# Side-chain swaps in a minibinder against a Methanofollis DGC domain protein

The target was a DGC domain protein from Methanofollis.

Target sequence: MAVETGCSCGCGGEGEGEGKKRIIFPCAGASNVGQLTNIAALELEDEGYGTFACTVKLAAGAAEMKEQCREADEIVVLDGCPNRCAATVAAAQGIEPDQAVVVSELGIETSHNFEISDEEIEIVLGAVWEGQGRGEKRAPHDHAGDCTCGCGRK

Starting binder sequence: MSREEIMMLRKTLRMLKRLHRDGEMSDEDIKIILREMLRIIREDPEKSERVEMLEEVIEEFLAEL

Computed backbone of the complex, before any changes:
Amino acid sequence: MAVETGCSCGCGGEGEGEGKKRIIFPCAGASNVGQLTNIAALELEDEGYGTFACTVKLAAGAAEMKEQCREADEIVVLDGCPNRCAATVAAAQGIEPDQAVVVSELGIETSHNFEISDEEIEIVLGAVWEGQGRGEKRAPHDHAGDCTCGCGRK
Amino acid sequence: MSREEIMMLRKTLRMLKRLHRDGEMSDEDIKIILREMLRIIREDPEKSERVEMLEEVIEEFLAEL
């Protein structure tokens, strides 16, 4: 029996960390708060919260992305504004986020000015680590009133 | 640990990784700073999950040097 397997890089434990395995999908939209989601995803990965993943690949239905989601313990979605485009992408792929954060709801003013401060980044990072959007918001959208179709019910 | 202290640790770690990648700071100097950051973290009696994960990331970086 041949035993010349060349795997010597010590890849014996891809999830051997004690924390949760999270995948993070930022909306990366064209606003300050949208760009903040992408920056936050990068920083969260650097801090060990989870793995930054390509929301566009998820939207395209890429099989490898769905497989990564299946292997993850938690799915995190970061949206810049209440349109919740990243949450919508996940839902279209049959994925319910375990944590869904909307940056504009954290007190950061939405604009088309892409000058982003470290303080704004820390506000988002802190909120994510503190569990904002987890558990208590099963629905990614908290605008139940938006569903009033004007049917004339009382 | 305060949010300001966490922000300082995060920014310092990011700066050190960049300086290391670019070869602008010696491994010896980076290790000194990393050990000081660990000392600060280890004095926190109720490390949050975020602080625990930062400790692990710093320890892994230190081990790579």
């Amino acid at each position: 029996m041949a035993v010349e397997t060349g795997c010597s890089c010590g890849c014996g434990g891809e999830g051997e960390g004690e924390g949760k395995k999270r995948i993070i999908f930022p909306c990366a939209g064209a606003s300050n708060v949208g760009q903040l989601t992408n920056i936050a995803a990068l920083e969260l990965e650097d801090e060990g919260y989870g793995t930054f993943a390509c929301t566009v690949k998820l939207a395209a239905g890429a099989a490898e992305m769905k497989e990564q989601c299946r292997e993850a313990d938690e799915i995190v979605v970061l949206d810049g504004c209440p349109n919740r485009c990243a949450a919508t992408v996940a839902a279209a792929q049959g994925i319910e986020p375990d944590q869904a954060v909307v940056v504009s709801e954290l007190g950061i003013e939405t604009s088309h000015n892409f000058e982003i401060s470290d303080e704004e980044i820390e506000i988002v990072l802190g909120a994510v680590w503190e569990g904002q959007g987890r558990g208590e918001k099963r629905a990614p959208h908290d605008h139940a009133g938006d569903c009033t179709c004007g049917c004339g019910r009382k | 640990m305060s949010r300001e202290e966490i922000m300082m640790l995060r920014k310092t770690l990011r700066m050190l990784k960049r300086l290391h990648r670019d070869g602008e700071m010696s491994d010896e100097d980076i290790k000194i700073i990393l050990r000081e950051m660990l000392r600060i973290i280890r004095e926190d009696p109720e490390k949050s999950e975020r602080v625990e994960m930062l400790e692990e990331v710093i320890e892994e970086f230190l081990a790579e040097l």

All structures and binding outcomes described here were computed, and none was measured.

## Trial 1

Where R14K/E56K/V57N was made, the binder's predicted affinity climbed. The starting design had no reliable placement on the target. In the variant, binder Lys14 formed a salt bridge with target Glu43, binder Lys56 formed one with target Glu18, and binder Asn57 grazed target Asp46 and Glu47. Replacing an acid with lysine plausibly suited this acidic surface, although no swap was tested alone. The variant became the template, the best design so far and the basis for further swaps.

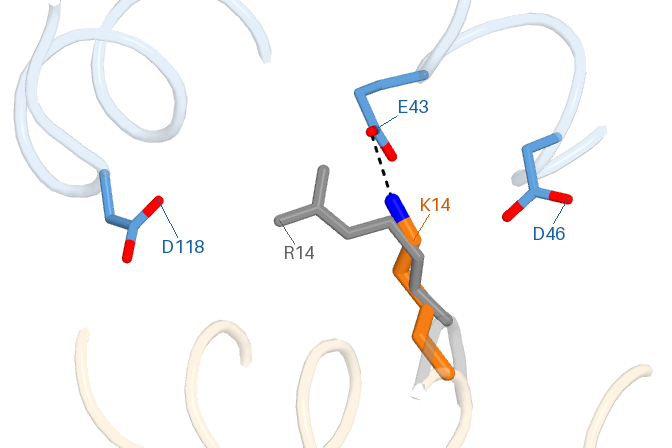
R14K is shown with target Glu43, Asp46 and Asp118, with the old side chain gray, the new one orange and target residues blue. Throughout, dashed lines are the polar contacts of just the one model drawn; some don't hold up in repeat predictions, and the text doesn't count them.

## Trial 2

The effect of K11G/R50K was to lower predicted affinity sharply. In the template, binder Lys11 had paired with target Asp118, while binder Arg50 had bridged target Glu47 and Glu122 and rested against target Trp129. The variant could not be placed with confidence and was dropped. Glycine has no side chain, and lysine may not reproduce the spread of hydrogen bonds offered by arginine's flat guanidinium group.

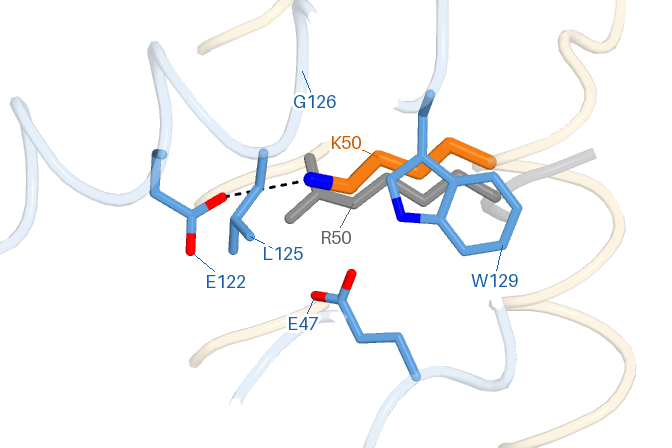
R50K is shown with target Glu47, Glu122 and Trp129.

## Trial 3

For the I6M/M53T/L54R variant, predicted affinity relative to the template rose sharply. Binder Leu54 had made no stable contact, whereas Arg54 formed a salt bridge with target Glu47. Binder Thr53 retained methionine's packing against target Trp129, and binder Met6 brushed target Glu122, where isoleucine had made no lasting contact. Binder Arg3 also gained a salt bridge with target Glu119 and packing against target Ile123. The added charge pairing offered a likely explanation, and all three swaps entered the template.

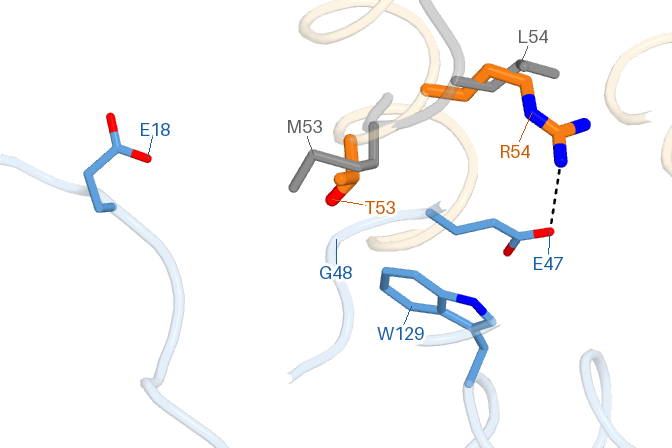
M53T and L54R are shown with target Glu47, Gly48 and Trp129.

## Trial 4

For the M7H/R50Y/N57K variant, the modelled strength of binding shrank greatly. Binder Tyr50 still lay against target Trp129 but, being neutral, lost arginine's salt bridges. Binder Lys57 touched target Glu47 without the backbone hydrogen bond that Asn57 made in the template. Binder His7 hydrogen-bonded to target Glu122 but lacked methionine's packing on target Asp118. The binder shifted, and its Arg3 exchanged target Glu119 for Glu130. The new contacts apparently failed to compensate, and the template was kept.

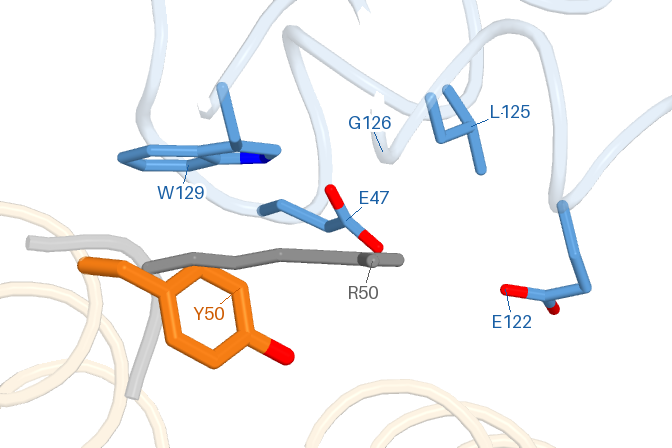
R50Y is shown with target Glu47, Glu122 and Trp129.

## Trial 5

Where M6F/K11R/R50E was made, predicted affinity fell steeply. Binder Glu50 still touched target Trp129 but put a negative charge beside target Glu47, probably turning attraction into repulsion. Binder Arg11 preserved the salt bridge with target Asp118, and binder Phe6 was as peripheral as methionine had been. Binder Arg3 moved from target Glu119 to Glu122. The swaps were discarded.

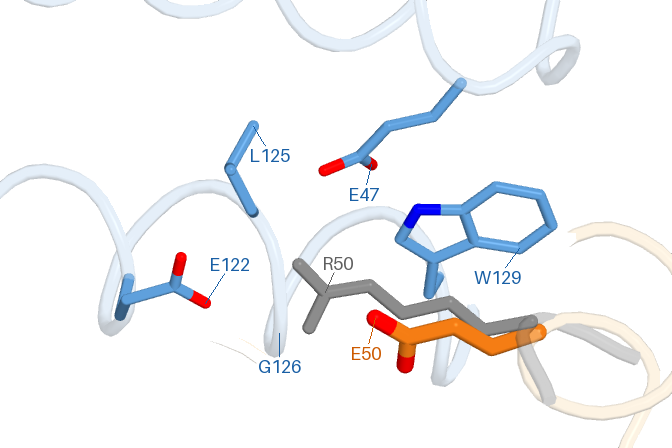
R50E is shown with target Glu47, Glu122 and Trp129.

## Trial 6

What K14L/E49G did to the binder was to lower its predicted affinity greatly. No dependable binding arrangement emerged, and the template stood. Binder Lys14 had paired with target Glu43, and binder Glu49 had paired with target Arg22 while lying against target Trp129. Neither leucine nor glycine can form a salt bridge, so the loss of complementary charge on both binder helices 1 and 3 was a plausible cause.

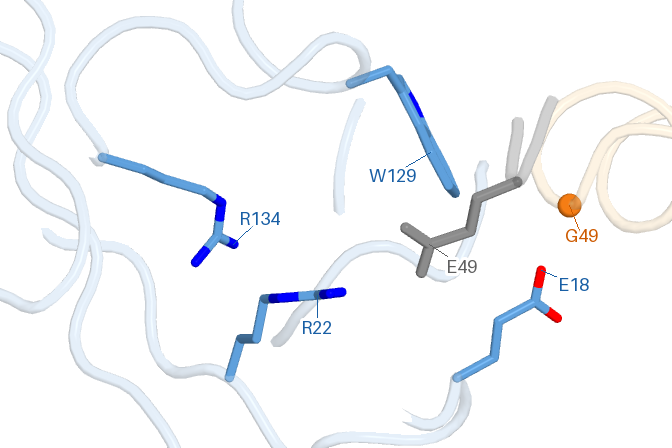
E49G is shown with target Arg22 and Trp129.

## Trial 7

For the R3K/K11R/K14S variant, computed affinity relative to the template fell. Binder Lys3 lost arginine's salt bridge with target Glu119, and the short, neutral binder Ser14 lost lysine's with target Glu43. Binder Arg11 maintained the contacts with target Asp118. Binder Arg10 gave up target Glu43 and Glu47 but gained a hydrogen bond to the target Asp118 backbone, while binder Lys17 picked up target Asp46. The losses seemed to outweigh the gains, and the variant was set aside.

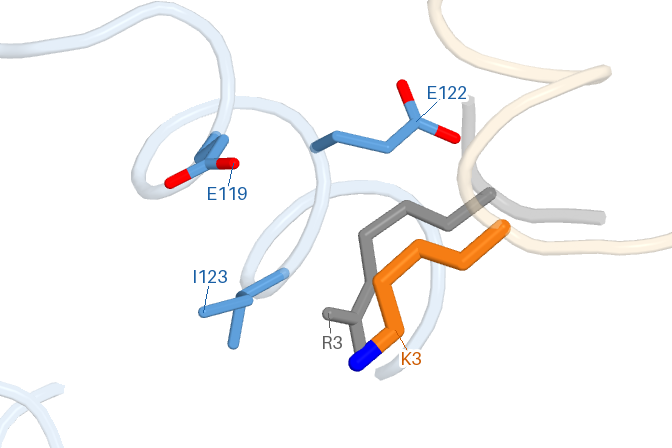
R3K is shown with target Glu119, Glu122 and Ile123.

## Trial 8

For the K11L/E64A variant, the predicted strength of binding grew. Binder Leu11 packed against target Asp118 without lysine's salt bridge, and binder position 64 had no stable contact before or after. Binder Lys14 gained packing on target Glu43 and binder Lys17 paired with target Asp46, while binder Arg10 released target Glu47. Helix 1 may have settled more favorably, or removing an acid may have eased long-range repulsion; the trial could not distinguish these. Both swaps joined the template.

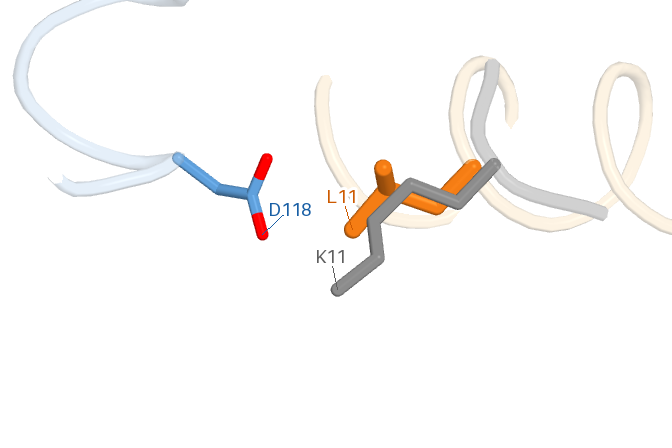
K11L is shown with target Asp118.

## Trial 9

Where E49D/R50D/R54Q was made, expected affinity dropped sharply. The variant had no credible docked position and was discarded. Binder Arg50 and Arg54 had both paired with target Glu47, and replacing them with an acid and a neutral amide presumably made helix 3 a poor electrostatic match. Binder Asp49 kept glutamate's charge but had less reach toward target Arg22.

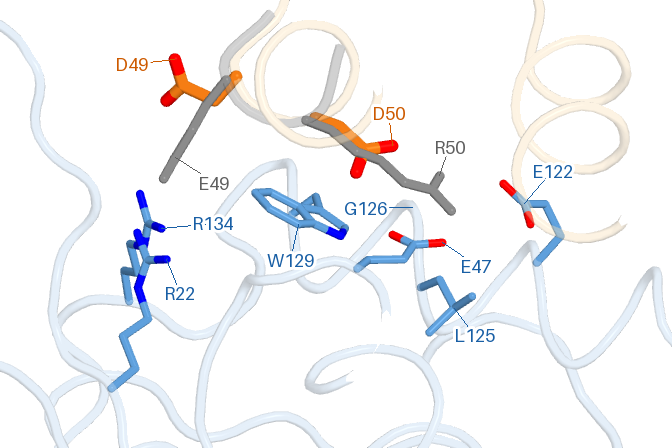
R50D and E49D, laid onto the template's pose, are shown with target Arg22, Glu47, Glu122 and Trp129.

## Trial 10

The effect of R3E/L11R was to lower predicted affinity. Binder Glu3 lost arginine's salt bridge with target Glu119 and only skimmed target Glu122 and Ile123, as might be expected of an acid facing acids. Binder Arg11 traded leucine's packing for a salt bridge with target Asp118, which did not rescue the combination. The template was retained.

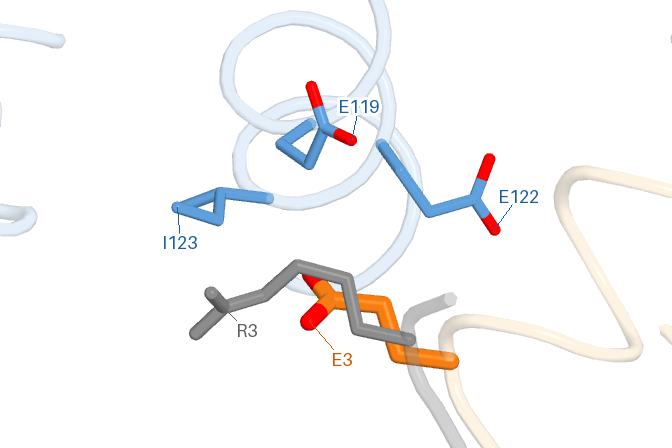
R3E is shown with target Glu119, Glu122 and Ile123.

## Trial 11

For the R3G/K14I/N57K variant, modelled affinity relative to the template fell markedly. Binder Gly3 and Ile14 lost the salt bridges with target Glu119 and Glu43, respectively. Binder Lys57 made only glancing contact with target Asp46, Glu47 and Gly48, forfeiting asparagine's backbone hydrogen bond. A positive charge merely near acids seemed a poor substitute for well-placed polar contacts, and the swaps were dropped.

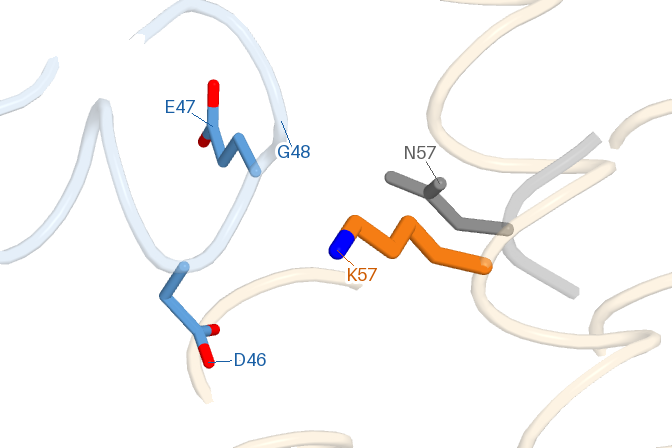
N57K is shown with target Asp46, Glu47 and Gly48.

## Trial 12

For the M6P/L11K/N57I variant, the predicted strength of binding shrank drastically. No trustworthy complex was obtained, leaving the template in place. Binder Met6 had scarcely met the target, but proline could have distorted helix 1. The side chain of binder Ile57 could not replace asparagine's hydrogen bond to the target Glu47 backbone. Binder Lys11 had been compatible with docking in earlier templates, making it a less likely cause.

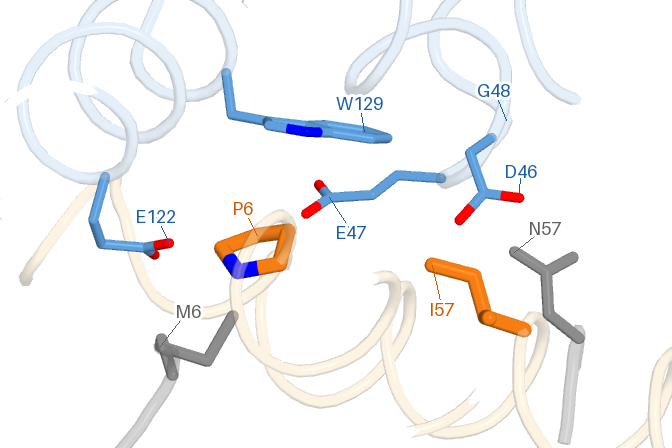
N57I and M6P, laid onto the template's pose, are shown with target Asp46, Glu47 and Glu122.

## Trial 13

Where R10G/K17Q/E49M was made, computed affinity declined steeply. The variant found no reliable position and was not kept. Binder Arg10 had bridged target Glu43 and Glu122, hydrogen-bonded to the target Asp118 backbone and leaned on target Leu125, all beyond the means of a glycine. The other swaps neutralized binder Lys17 and Glu49, the partners of target Asp46 and Arg22. Any of these losses could have contributed.

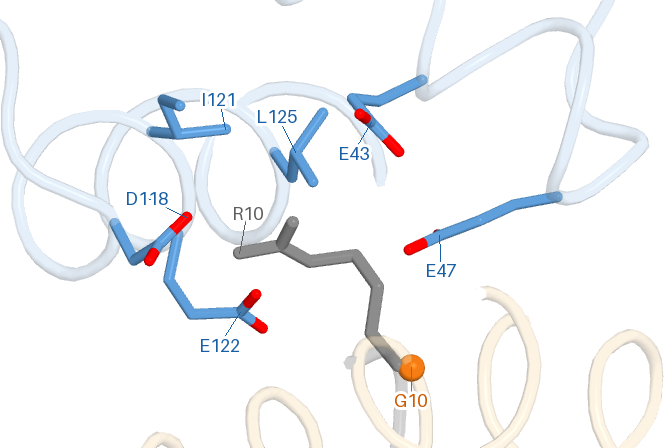
R10G, laid onto the template's pose, is shown with target Glu43, Asp118, Glu122 and Leu125.

## Trial 14

What M6G/R54L did was to lower predicted affinity substantially. Returning binder position 54 to leucine removed the salt bridge with target Glu47, and binder Gly6 lost methionine's light touch on target Glu122. Packing by binder Arg3, Met7 and Arg10 also thinned, perhaps because glycine loosened helix 1. The result agreed with trial 3 in favoring Arg54, again without isolating it. The template was unchanged.

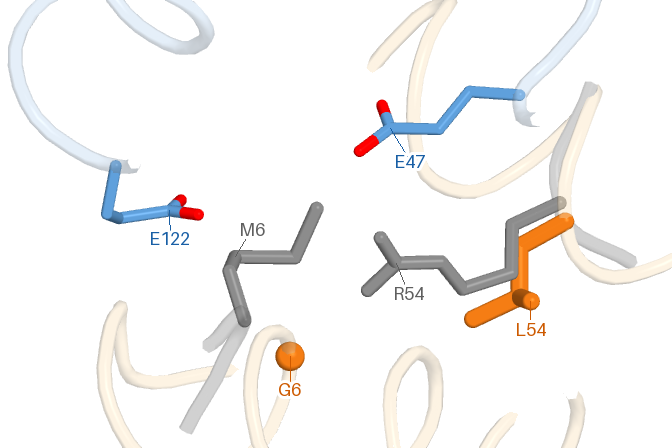
R54L and M6G are shown with target Glu47 and Glu122.

## Trial 15

For the L11M/R50Y variant, predicted affinity relative to the template fell sharply. Binder Tyr50 hydrogen-bonded to target Glu122 and its backbone and packed broadly, including against target Leu125, Gly126 and Trp129, but arginine's salt bridges were gone. Binder Glu49 also lost target Arg22, while binder Met11 touched target Asp118 as leucine had. Broader packing and new salt bridges from binder Arg10 and Arg54 apparently did not make up the loss, and the variant was dropped.

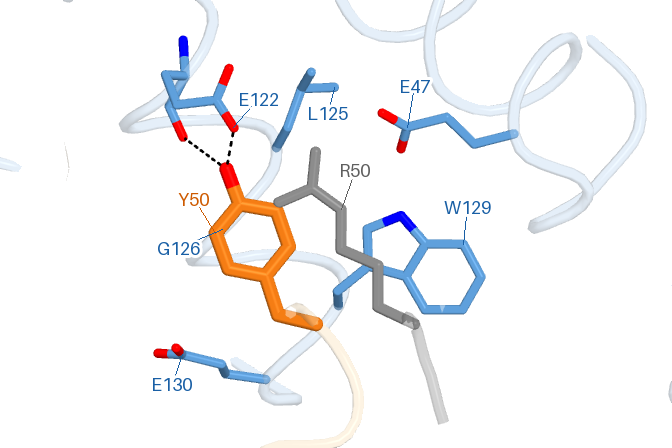
R50Y is shown with target Glu47, Glu122, Leu125, Gly126 and Trp129.

## Trial 16

For the R3N/M6Y/L11M variant, the expected strength of binding shrank greatly. Binder Asn3 still touched target Glu122 but lost arginine's contacts with target Glu119 and Ile123. Binder Tyr6 and Met11 made much the same contacts as their predecessors. The contacts did not readily explain the size of the decline, since even a charge reversal at position 3 had cost less in trial 10. The template was kept.

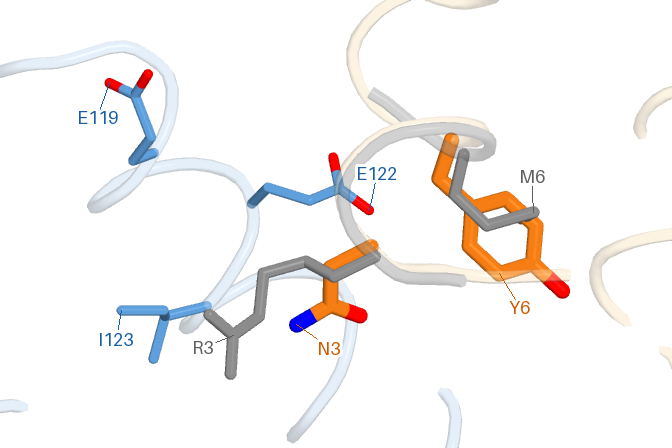
R3N and M6Y are shown with target Glu119, Glu122 and Ile123.

## Trial 17

Where R10V/K14R/N57Q was made, modelled affinity dropped heavily. Binder Val10 only grazed target Glu43 and Glu47, and the loss of arginine's polar network was the likeliest cause. Binder Arg14 kept the salt bridge with target Glu43, and binder Gln57 moved the backbone hydrogen bond from target Glu47 to Asp46. Binder Arg54 gained target Asp46, but binder Glu49 lost target Arg22. The swaps were not carried forward.

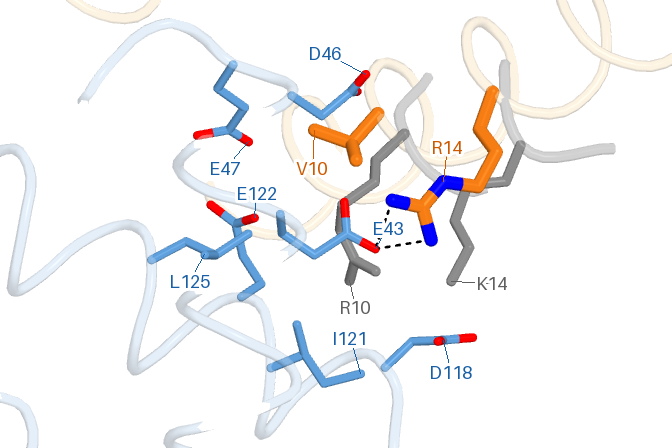
R10V and K14R are shown with target Glu43, Glu47, Asp118 and Glu122.

## Trial 18

The effect of R10L/R50Y/N57G was to lower predicted affinity severely. The binder could no longer be placed reliably, and the template stood. Binder Arg10 and Arg50 had converged on target Glu122 from different helices, and their neutral replacements probably left this acidic region without its main partners. Binder Gly57 also lacked the amide side chain that had engaged the target Glu47 backbone.

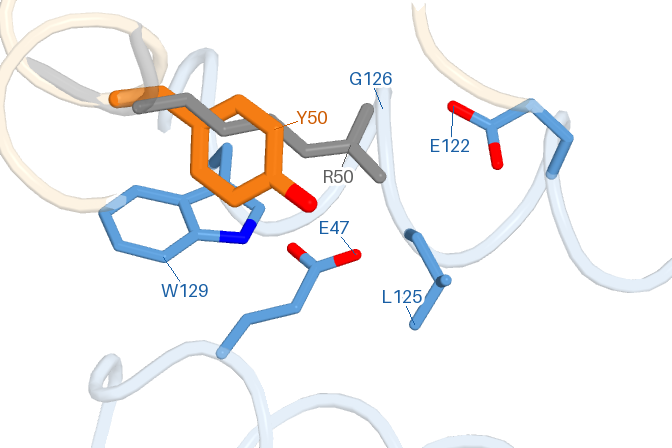
R50Y, laid onto the template's pose, is shown with target Glu47, Glu122 and Trp129.

## Trial 19

For the K14L/R50H/N57R variant, computed affinity relative to the template fell sharply. No convincing complex formed, and the swaps were discarded. Binder Leu14 could not pair with target Glu43, and binder His50, shorter than arginine and mostly neutral, was unlikely to bridge target Glu47 and Glu122. Binder Arg57 added positive charge but may have been too long to reproduce asparagine's backbone hydrogen bond.

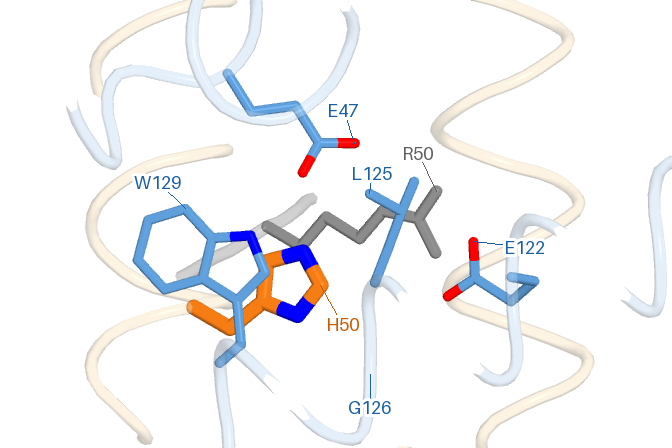
R50H is shown with target Glu47, Glu122 and Trp129.

## The final design and the target's preferences

The best design was the template from trial 8, carrying I6M/K11L/R14K/M53T/L54R/E56K/V57N/E64A. It was predicted to bind far better than the starting design, with a confidently modelled interface.

Final binder sequence: MSREEMMMLRLTLKMLKRLHRDGEMSDEDIKIILREMLRIIREDPEKSERVETREKNIEEFLAAL

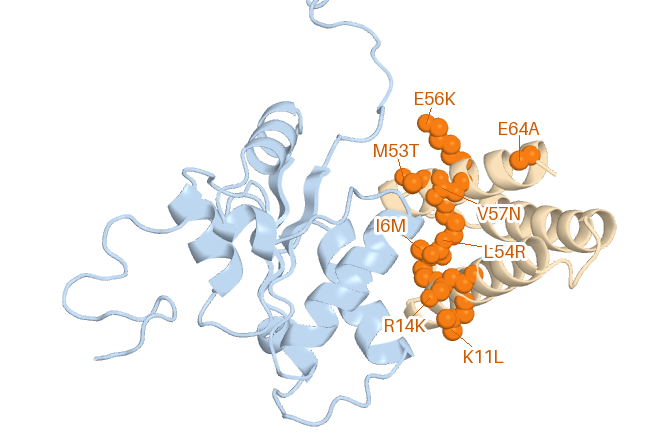
The whole final complex is shown with the target pale blue, the binder pale orange and the side chains that differ from the start as orange spheres.

The predictions favored long, basic side chains facing a largely acidic surface, although every trial combined swaps and individual roles remained inferences. On binder helix 1, Arg10 linked target Glu43 and Glu122, while binder Arg3, Lys14 and Lys17 paired with target Glu119, Glu43 and Asp46, respectively. Binder Met7 and Leu11 supplied nonpolar packing against target Asp118.

On binder helix 3, the predictions favored Arg50 between target Glu47 and Glu122, Arg54 beside target Glu47, and an acid, Glu49, opposite target Arg22. Binder Glu49, Arg50 and Thr53 lay against target Trp129, and the compact amide of binder Asn57 bonded to the target Glu47 backbone.

The predictions disfavored acids at binder positions 3 and 50, neutral replacements for the salt-bridging residues, and glycine or proline at the helix positions tried. Charge alone seemed insufficient, since variants with lysine at binder position 3, 50 or 57 also fared worse. What the models favored was complementary charge on a side chain of the right length and shape to reach its partner.